The target was the carrier domain of gkaA, a hybrid PKS-NRPS synthetase from Penicillium citrinum. The site was a surface of helices and connecting loops, with a mixture of hydrophobic and polar residues, and the binder was an antibody Fv.

Target sequence: FSLTPTEDKLARVWDSILPLQSQGLHTLTSASDFFQVGGNSMLLIDLRNAVRREFDIDIPLLRLFEHSSISAMASLITPAS

Starting Fv: VH: QVQLLESGAELARPGASVKLSCKASGYTITYSDMQWVRQRPGQGLEWIGAIFPVIDIARYSQKFKGKATLTADTSSSTASMQLSSLASEDSAVYYCARIDYRDDYWGQGTSVTVSS VL: DIQMTQSPSSLSASLGGKVTITCKANQDLFYNVAWYQHKPGKGPRLLIYYASNLESGISSRFSGSGSGRDYSFSISNLEPEDAATYYCLQNPGTLKTFGGGTKLEIK

Predicted structure:
Amino acid sequence: FSLTPTEDKLARVWDSILPLQSQGLHTLTSASDFFQVGGNSMLLIDLRNAVRREFDIDIPLLRLFEHSSISAMASLITPAS
Amino acid sequence: QVQLLESGAELARPGASVKLSCKASGYTITYSDMQWVRQRPGQGLEWIGAIFPVIDIARYSQKFKGKATLTADTSSSTASMQLSSLASEDSAVYYCARIDYRDDYWGQGTSVTVSS
Amino acid sequence: DIQMTQSPSSLSASLGGKVTITCKANQDLFYNVAWYQHKPGKGPRLLIYYASNLESGISSRFSGSGSGRDYSFSISNLEPEDAATYYCLQNPGTLKTFGGGTKLEIK
Repeated sequence: FSLTPTEDKLARVWDSILPLQSQGLHTLTSASDFFQVGGNSMLLIDLRNAVRREFDIDIPLLRLFEHSSISAMASLITPAS
Repeated sequence: QVQLLESGAELARPGASVKLSCKASGYTITYSDMQWVRQRPGQGLEWIGAIFPVIDIARYSQKFKGKATLTADTSSSTASMQLSSLASEDSAVYYCARIDYRDDYWGQGTSVTVSS
Repeated sequence: DIQMTQSPSSLSASLGGKVTITCKANQDLFYNVAWYQHKPGKGPRLLIYYASNLESGISSRFSGSGSGRDYSFSISNLEPEDAATYYCLQNPGTLKTFGGGTKLEIK
């Protein structure tokens, strides 16, 4: 698999939050979308808090909603230089 | 326990607008996204759109863009749908629902009748 | 928007028999398919979530399967109360689409 280190760590954060991942129903890829794997706007609150804890960055809920794939969300955490 | 109580039946003339409401109880509306679905007589279920109250954004099926406007008032735990430029094909039963993931809570349906 | 083609549109079957309904999407759904039962005068009822998982309190006579773009729903050992209209739904997701529905009659 080809997740970047940020994407891999972000996928683990998603796994800790998503009900489908806790049931073992999906394997996340860079193209996985938070809302298509069982996320909702309520779980975005949990996600924002987890991203703050794990990456020391506070991303607004609207940005997480608009950048909802693993790859797009990881770019908010570690933008390309 | 979760309950969704929809507003009463509407009778409207072509070209008018109506606003349907859906009051949530047993939870705070900001904790879940609200879906809107219609069923025309003799037809199947059609997804209209959803309101995401946490971020105050709505998403619509392409067919209903410009027809439906979804809002939510978290202080009164009420979601609303405005239907504009009503035509006879908009006569239907309209449901609000919580159907994200395994949620399965439906309002009782609101009948809208558009007649000349 | 995703297109969901549900087949057949109607179907008649005998008590104790088995029926299968299909739903085909115009793109991969990654198991994001739910199956609903809808009877006149009642709200829709969730039967199957994530393509194959039986909802709590639903008879094991109901089942779902599929992957990619092609999903199936079956009812075995048909009972009179199974007469209803059945829908596939693209769910979860921020956009959703119902299939056209299948009206099941029991002879």

Numbering runs sequentially along each chain and does not follow an antibody scheme. All structures were computer models, and every binding effect was predicted from them rather than measured. Each step was made on, and compared with, the best design up to that point, called the parent sequence.

In the starting model, heavy-chain Phe52, Ile55, Ile57 and Arg59, all in CDR-H2, gathered around target Phe65 together with light-chain Thr94. Heavy-chain Asp33 and Asp100 hydrogen-bonded to target Ser41 and Asn40, respectively, while heavy-chain Tyr101 and light-chain Tyr50 lay against target Leu20.

The first step combined heavy-chain Y31F and I55N, and predicted binding was greatly reduced. Tyr31, in CDR-H1, had rested on target Met42, and Ile55 on target Leu61 and Phe65. The variant could not be placed reliably on the target, so there were no new contacts to inspect. Phenylalanine only removed a hydroxyl, whereas asparagine put a polar amide where an aliphatic group had met a hydrophobic patch. That made I55N the likelier culprit, although the two were not separated.

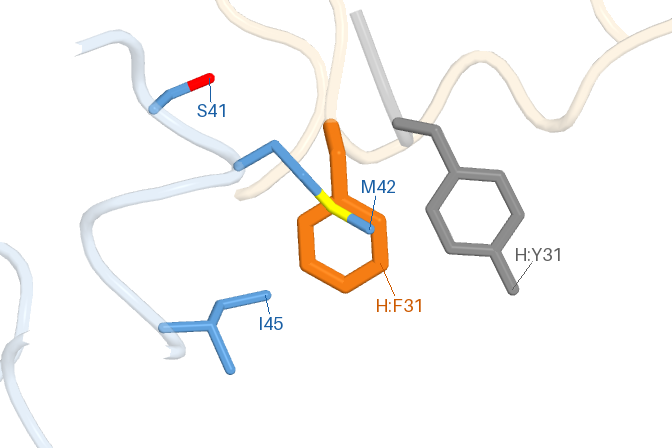
Heavy-chain Y31F, laid onto the parent's pose near target Ser41, Met42 and Ile45, with the old side chain gray, the new one orange and target residues blue. The close-ups each come from a single predicted structure, whose polar contacts are dashed; the discussion ignores those that don't recur across predictions.

Heavy-chain D33F and R59V came next and were strongly disfavored by the calculation. Asp33, in CDR-H1, had hydrogen-bonded to both the backbone and the side chain of target Ser41, and Arg59 had lain against target Phe65. No dependable complex emerged. A phenyl ring cannot reproduce those hydrogen bonds and valine lacks arginine's reach, so either replacement could have contributed.

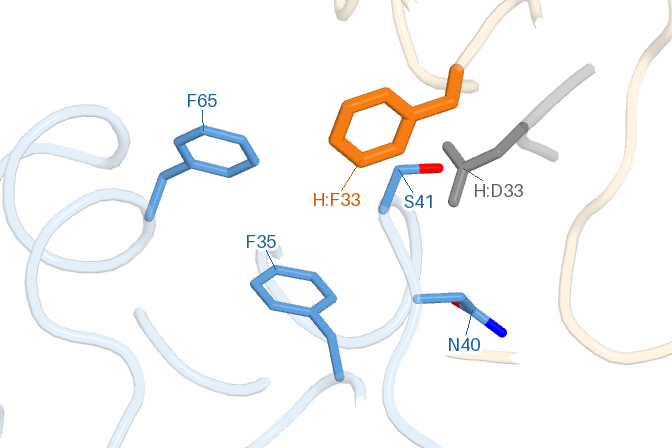
Heavy-chain D33F beside target Phe35, Asn40, Ser41 and Phe65.

The third step, heavy-chain R59G, D100G and Y101N, reduced predicted binding. In the parent sequence Arg59 touched target Phe65, while in CDR-H3 Asp100 bonded to target Asn40 and Tyr101 covered target Pro19 and Leu20. The variant's binding mode was uncertain. All of these side chains had been removed or shortened, and the new glycines may also have loosened their loops.

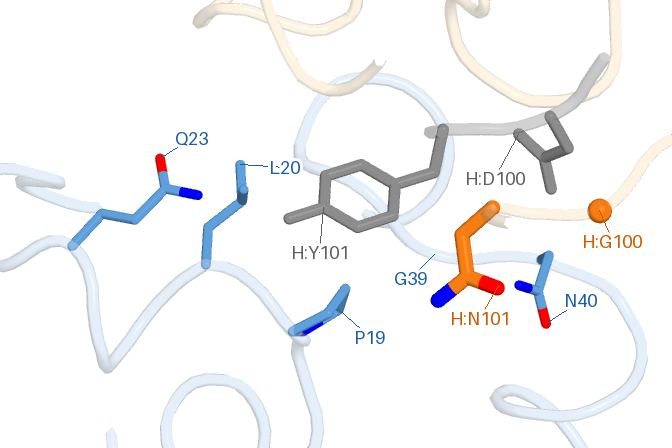
Heavy-chain Y101N and D100G with target Pro19, Leu20, Gln23, Gly39 and Asn40.

With light-chain Y49Q, Y50M and P92L, predicted binding fell sharply. Tyr50, in CDR-L2, had been the most engaged of the three, sitting against target Leu20 and Leu25. Framework Tyr49 had only grazed target Gln23, and Pro92 in CDR-L3 had brushed target Phe35, Gln36 and Gly38. Losing the adjacent aromatic rings was a plausible cause, but there was no trustworthy model of the variant against which to check it.

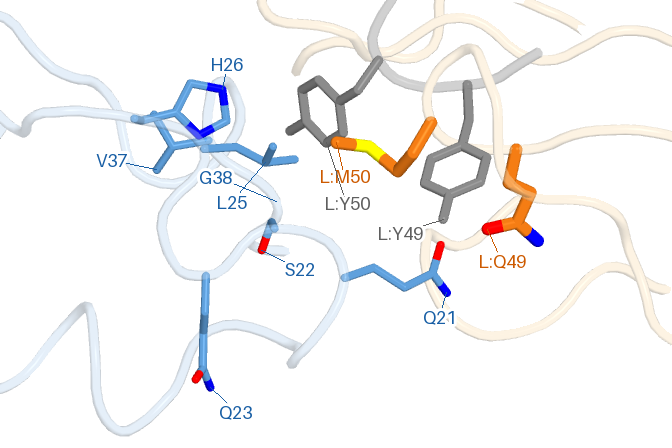
Light-chain Y50M and Y49Q near target residues including Gln23, Leu25 and His26.

The fifth step was a single replacement, light-chain T94W, which the calculation disfavored. Thr94, in CDR-L3, had touched both Phe35 and Phe65 of the target, but tryptophan reached only Phe65. Heavy-chain Asp33 also lost its bond to the target Ser41 backbone, and heavy-chain Ile57 and Tyr101 came away from target Leu62 and Leu20, respectively. A new contact between heavy-chain Tyr31 and target Ile45 evidently did not compensate. The indole was probably too large to fit without disturbing the rest of the interface.

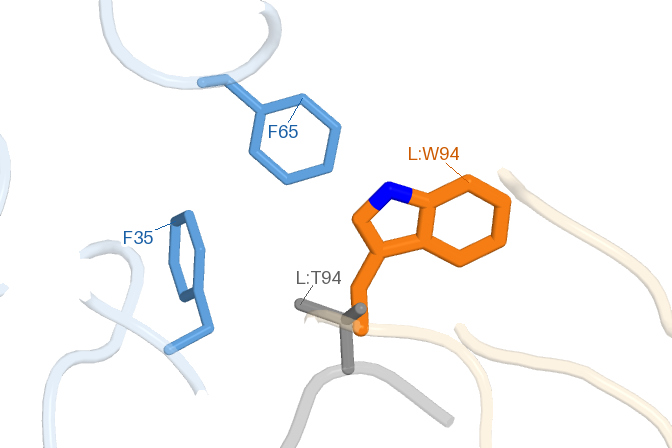
Light-chain T94W with target Phe35 and Phe65.

Heavy-chain F52G, also made alone, greatly reduced predicted binding. The Phe52 ring had met the ring of target Phe65, and without it the Fv found no well-defined position. Glycine presumably left a gap in the hydrophobic cluster and made CDR-H2 more flexible as well.

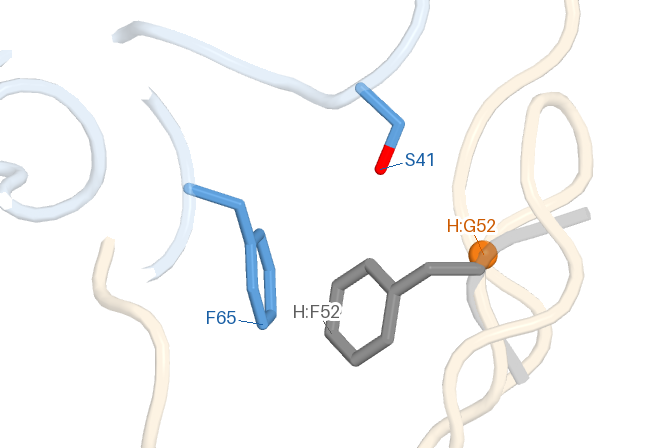
Heavy-chain F52G next to target Ser41 and Phe65.

The seventh step joined heavy-chain Y101H to light-chain G93E and T94V, and was strongly disfavored by the calculation. Tyr101 had covered target Pro19 and Leu20, Gly93 had made a main-chain hydrogen bond with target Phe35, and Thr94 had touched target Phe35 and Phe65. The new arrangement was too uncertain to read. Histidine offers less hydrophobic surface than tyrosine, and glutamate might not have suited the backbone shape adopted by glycine, but the blame could not be divided.

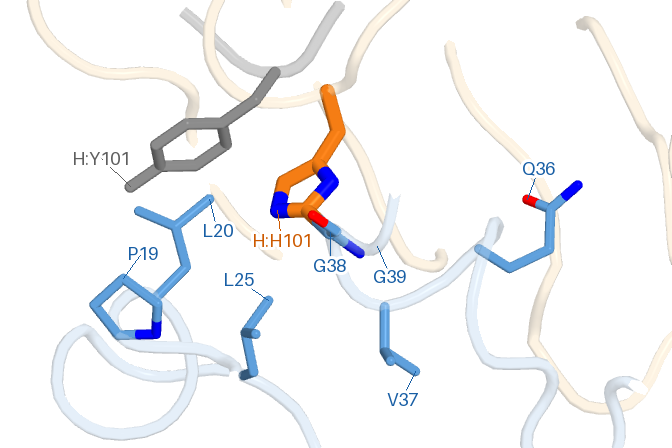
Heavy-chain Y101H among target residues including Pro19, Leu20, Leu25 and Val37.

Heavy-chain D33S and V54W, together with light-chain T94M, gave a large drop in predicted binding. Asp33 had bonded to target Ser41, Val54 in CDR-H2 had fitted against target Ser41 and Ile45, and Thr94 had met target Phe35 and Phe65. Again no reliable complex was obtained. Serine may have been too short to keep the aspartate's bonds, while tryptophan and methionine both needed more room than the residues they replaced.

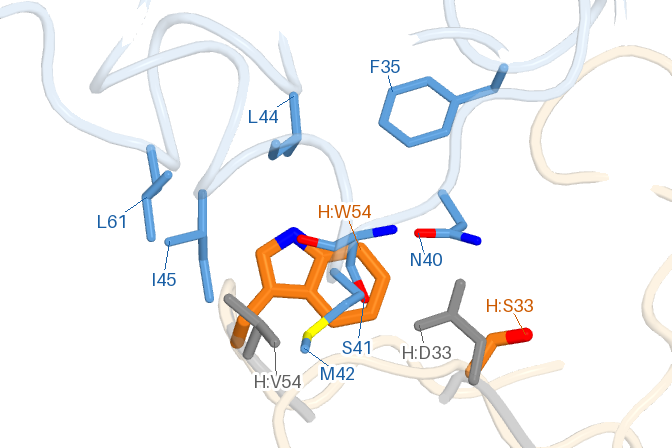
Heavy-chain V54W and D33S, laid onto the parent's pose near target residues including Asn40, Ser41, Met42 and Ile45.

In the ninth step, heavy-chain D33Q and F52W were heavily disfavored by the calculation. These replacements altered the polar contact with target Ser41 and the aromatic contact with target Phe65 at once, and the variant's placement was unresolved. Glutamine can still hydrogen-bond and tryptophan is still aromatic, so the result suggested that size, shape or charge mattered at one position or both.

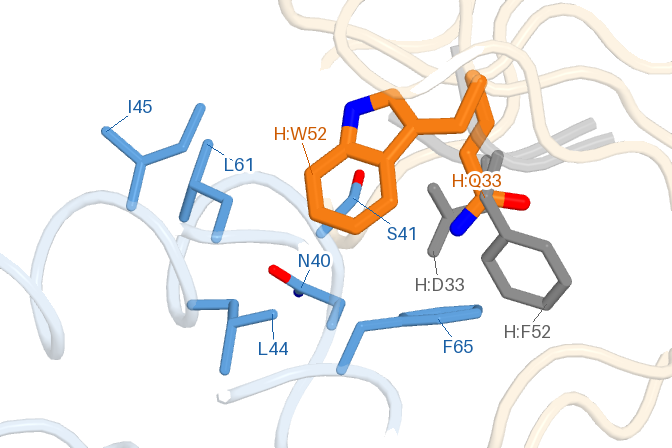
Heavy-chain F52W and D33Q with target residues including Asn40, Ser41, Leu61 and Phe65.

Heavy-chain V54Y on its own left predicted binding much reduced. Valine had nestled against target Ser41 and Ile45, whereas the tyrosine variant yielded no convincing complex. The simplest inference was that a long, rigid ring could not be accommodated so close to the target helix.

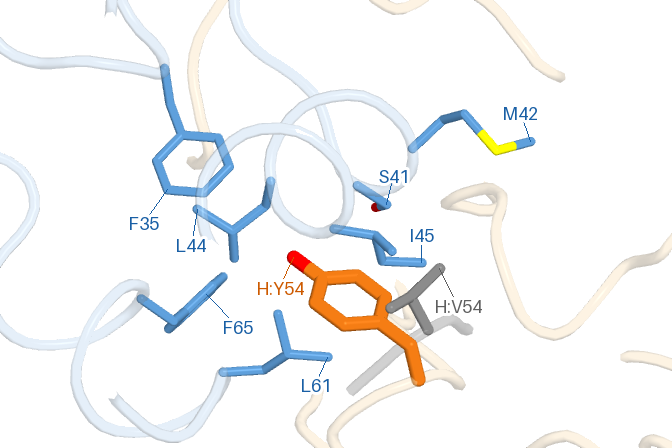
Heavy-chain V54Y near target residues including Ser41, Met42, Leu44 and Ile45.

The eleventh step paired heavy-chain Y31E with P53V, and predicted binding improved. Position 31 gave up the tyrosine's contact with target Met42 and gained a backbone hydrogen bond to target Asn40. In CDR-H2, Pro53 had made no consistent contact, but Val53 bonded through its backbone to target Ser41. Proline has no amide hydrogen and restricts the main chain, so replacing it plausibly let the loop engage the serine, though neither replacement was tested alone. Both were carried into the new parent sequence.

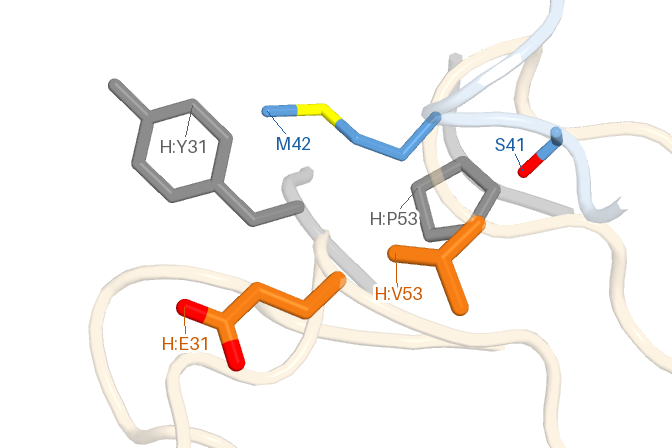
Heavy-chain Y31E and P53V with target Ser41 and Met42.

Heavy-chain F52W was then made alone on this background and greatly reduced predicted binding. Phe52 by now touched target Phe35, Ser41 and Phe65. Tryptophan kept those neighbors and added target Asn40, but the Fv moved on the target. Although light-chain Tyr50 picked up target Leu20, heavy-chain Asp33 lost its bond to the target Ser41 backbone and heavy-chain Val54 left target Met42. The larger ring appeared to fit only at the expense of the surrounding contacts.

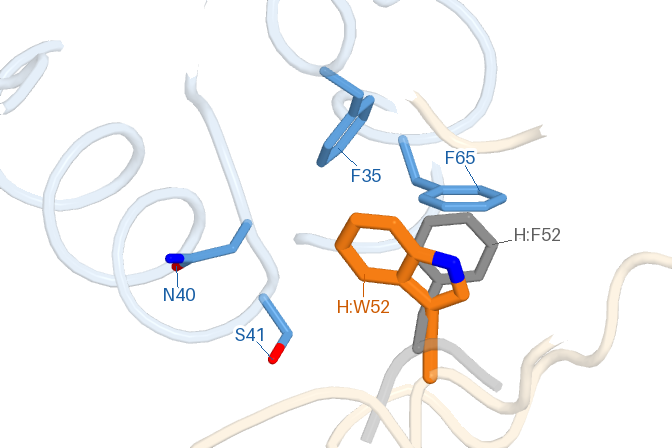
Heavy-chain F52W with target Phe35, Asn40, Ser41 and Phe65.

The thirteenth step, light-chain F30L, was favored by the calculation. Phe30, in CDR-L1, had rested on target Ala31, whereas leucine only skimmed target Ser32 and Gln36. The contacts did not explain the gain, although a smaller side chain may have sat more easily beside this target loop. Leu30 was kept in the parent sequence.

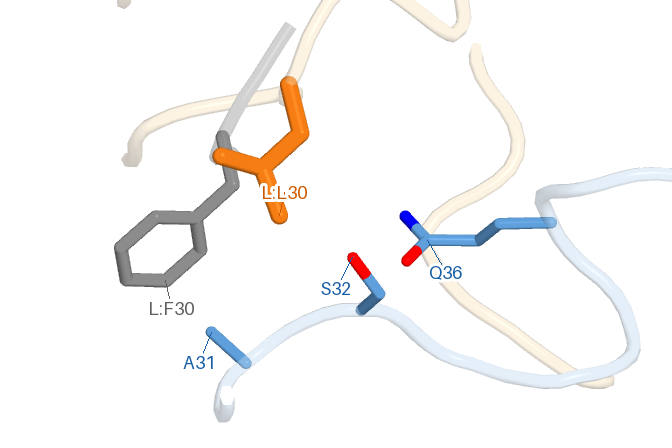
Light-chain F30L beside target Ala31, Ser32 and Gln36.

Heavy-chain E31Y, combined with light-chain N32G and P92T, improved predicted binding further. In the parent sequence, heavy-chain Glu31 had been left only marginally in touch with target Asn40 and Met42. The restored tyrosine both covered Met42 and made the backbone bond to Asn40. Light-chain Gly32 gave up the asparagine's contact with target Gln36, and Thr92 stayed peripheral like the proline, brushing target Asp33 and Gln36.

Nearby, light-chain Leu30 and Tyr31 closed onto target Ser32, the tyrosine adding a hydrogen bond. Glycine may have allowed CDR-L1 to settle closer, but the individual contributions were not isolated. All three replacements were carried forward, so the glutamate from the eleventh step had proved dispensable.

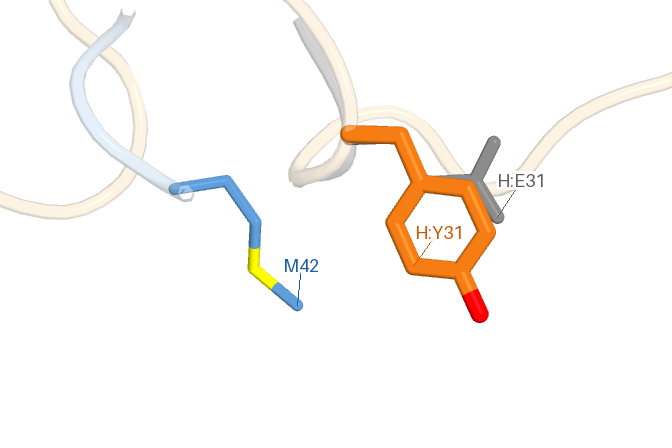
Heavy-chain E31Y with target Met42.

The fifteenth step brought in heavy-chain I55V with light-chain Y50M and N91Y, and was strongly disfavored by the calculation. Ile55 had reached target Leu44, Leu61 and Phe65, and valine exchanged Leu44 for Leu62. Met50 touched target Leu20 where the tyrosine had covered Leu25 and His26. Asn91, in CDR-L3, had hydrogen-bonded to target Phe35 and Gln36, but Tyr91 made no lasting contact.

The Fv also shifted, pulling heavy-chain Phe52 off target Phe35 and Ser41 and breaking the bond from heavy-chain Asp33 to the Ser41 backbone. Heavy-chain Tyr31, Ile57 and Tyr101 gained contacts with target Ile45, Leu62 and Leu20, respectively, apparently a poor exchange for the central ones.

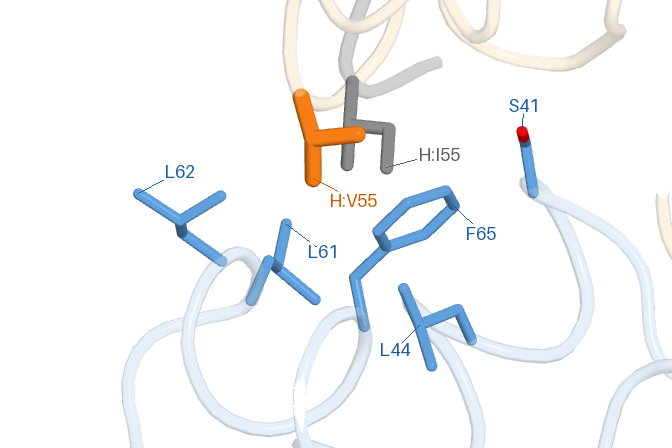
Heavy-chain I55V with target Ser41, Leu44, Leu61, Leu62 and Phe65.

Heavy-chain V54L followed, and predicted binding was reduced. Leucine preserved valine's backbone bond to target Ser41 and its contacts with target Ser41, Met42 and Ile45, but neighboring heavy-chain Phe52 lost touch with Ser41. In line with the tyrosine and tryptophan variants, this suggested that the position had little room for anything larger than valine.

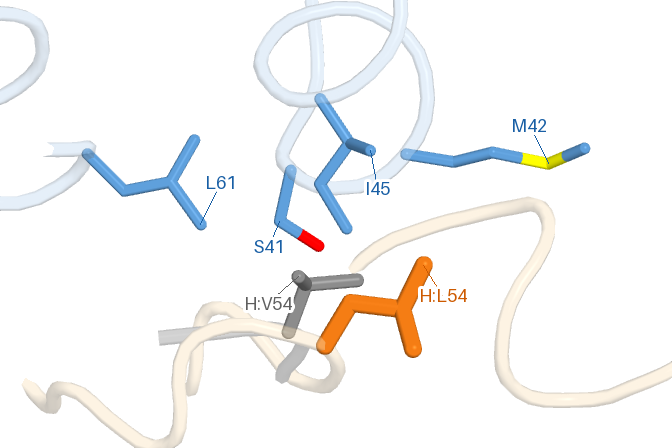
Heavy-chain V54L with target Ser41, Met42, Ile45 and Leu61.

The best design overall was therefore the one from the fourteenth step. It differed from the start by heavy-chain P53V and light-chain F30L, N32G and P92T, with heavy-chain position 31 back at tyrosine. Its predicted binding was greatly improved over the start, and its interface was modelled with confidence.

Final Fv: VH: QVQLLESGAELARPGASVKLSCKASGYTITYSDMQWVRQRPGQGLEWIGAIFVVIDIARYSQKFKGKATLTADTSSSTASMQLSSLASEDSAVYYCARIDYRDDYWGQGTSVTVSS VL: DIQMTQSPSSLSASLGGKVTITCKANQDLLYGVAWYQHKPGKGPRLLIYYASNLESGISSRFSGSGSGRDYSFSISNLEPEDAATYYCLQNTGTLKTFGGGTKLEIK

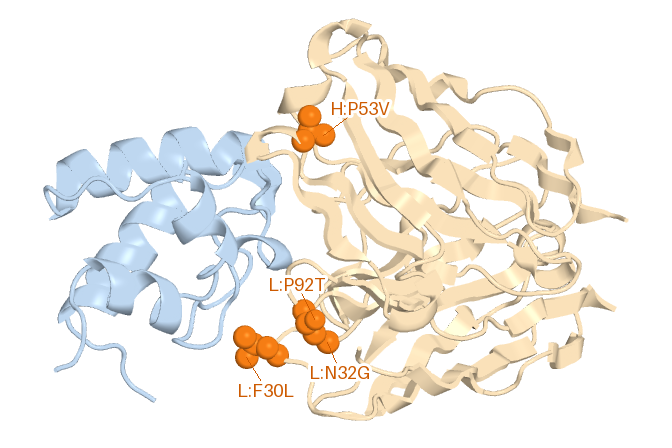
The whole final complex, with the target pale blue, the binder pale orange and the side chains that differ from the start shown as orange spheres.

The predictions favored a binder that held target Ser41 with hydrogen bonds and fitted closely around the adjacent hydrophobic patch of Phe35, Leu44, Leu61 and Phe65. On the heavy-chain side, that meant a short carboxylate at 33, a phenyl ring at 52, a backbone free to hydrogen-bond at 53, as with valine, and a compact branched residue at 54. Heavy-chain Ile55, Ile57 and Arg59 completed the cover of target Phe65, while heavy-chain Tyr31 lay on target Met42 and heavy-chain Tyr101 and Arg102 met target Gln21.

On the light-chain side, the favored design had leucine rather than phenylalanine at 30, Tyr31 against the target loop from His26 to Ser32, and glycine beside it at 32. It kept an aromatic Tyr50 over target Leu25 and His26, a small polar Asn91 bonding to target Phe35 and Gln36, and a compact Thr94 against target Phe35 and Phe65.

The clearest things to avoid, because they were tested singly, were removing or enlarging the ring at heavy-chain 52 and adding bulk at heavy-chain 54 or light-chain 94. Most other preferences rested on combined replacements or on modelled contacts alone and were less certain. The calculation consistently disfavored variants that gained contacts elsewhere while loosening the hold on target Ser41.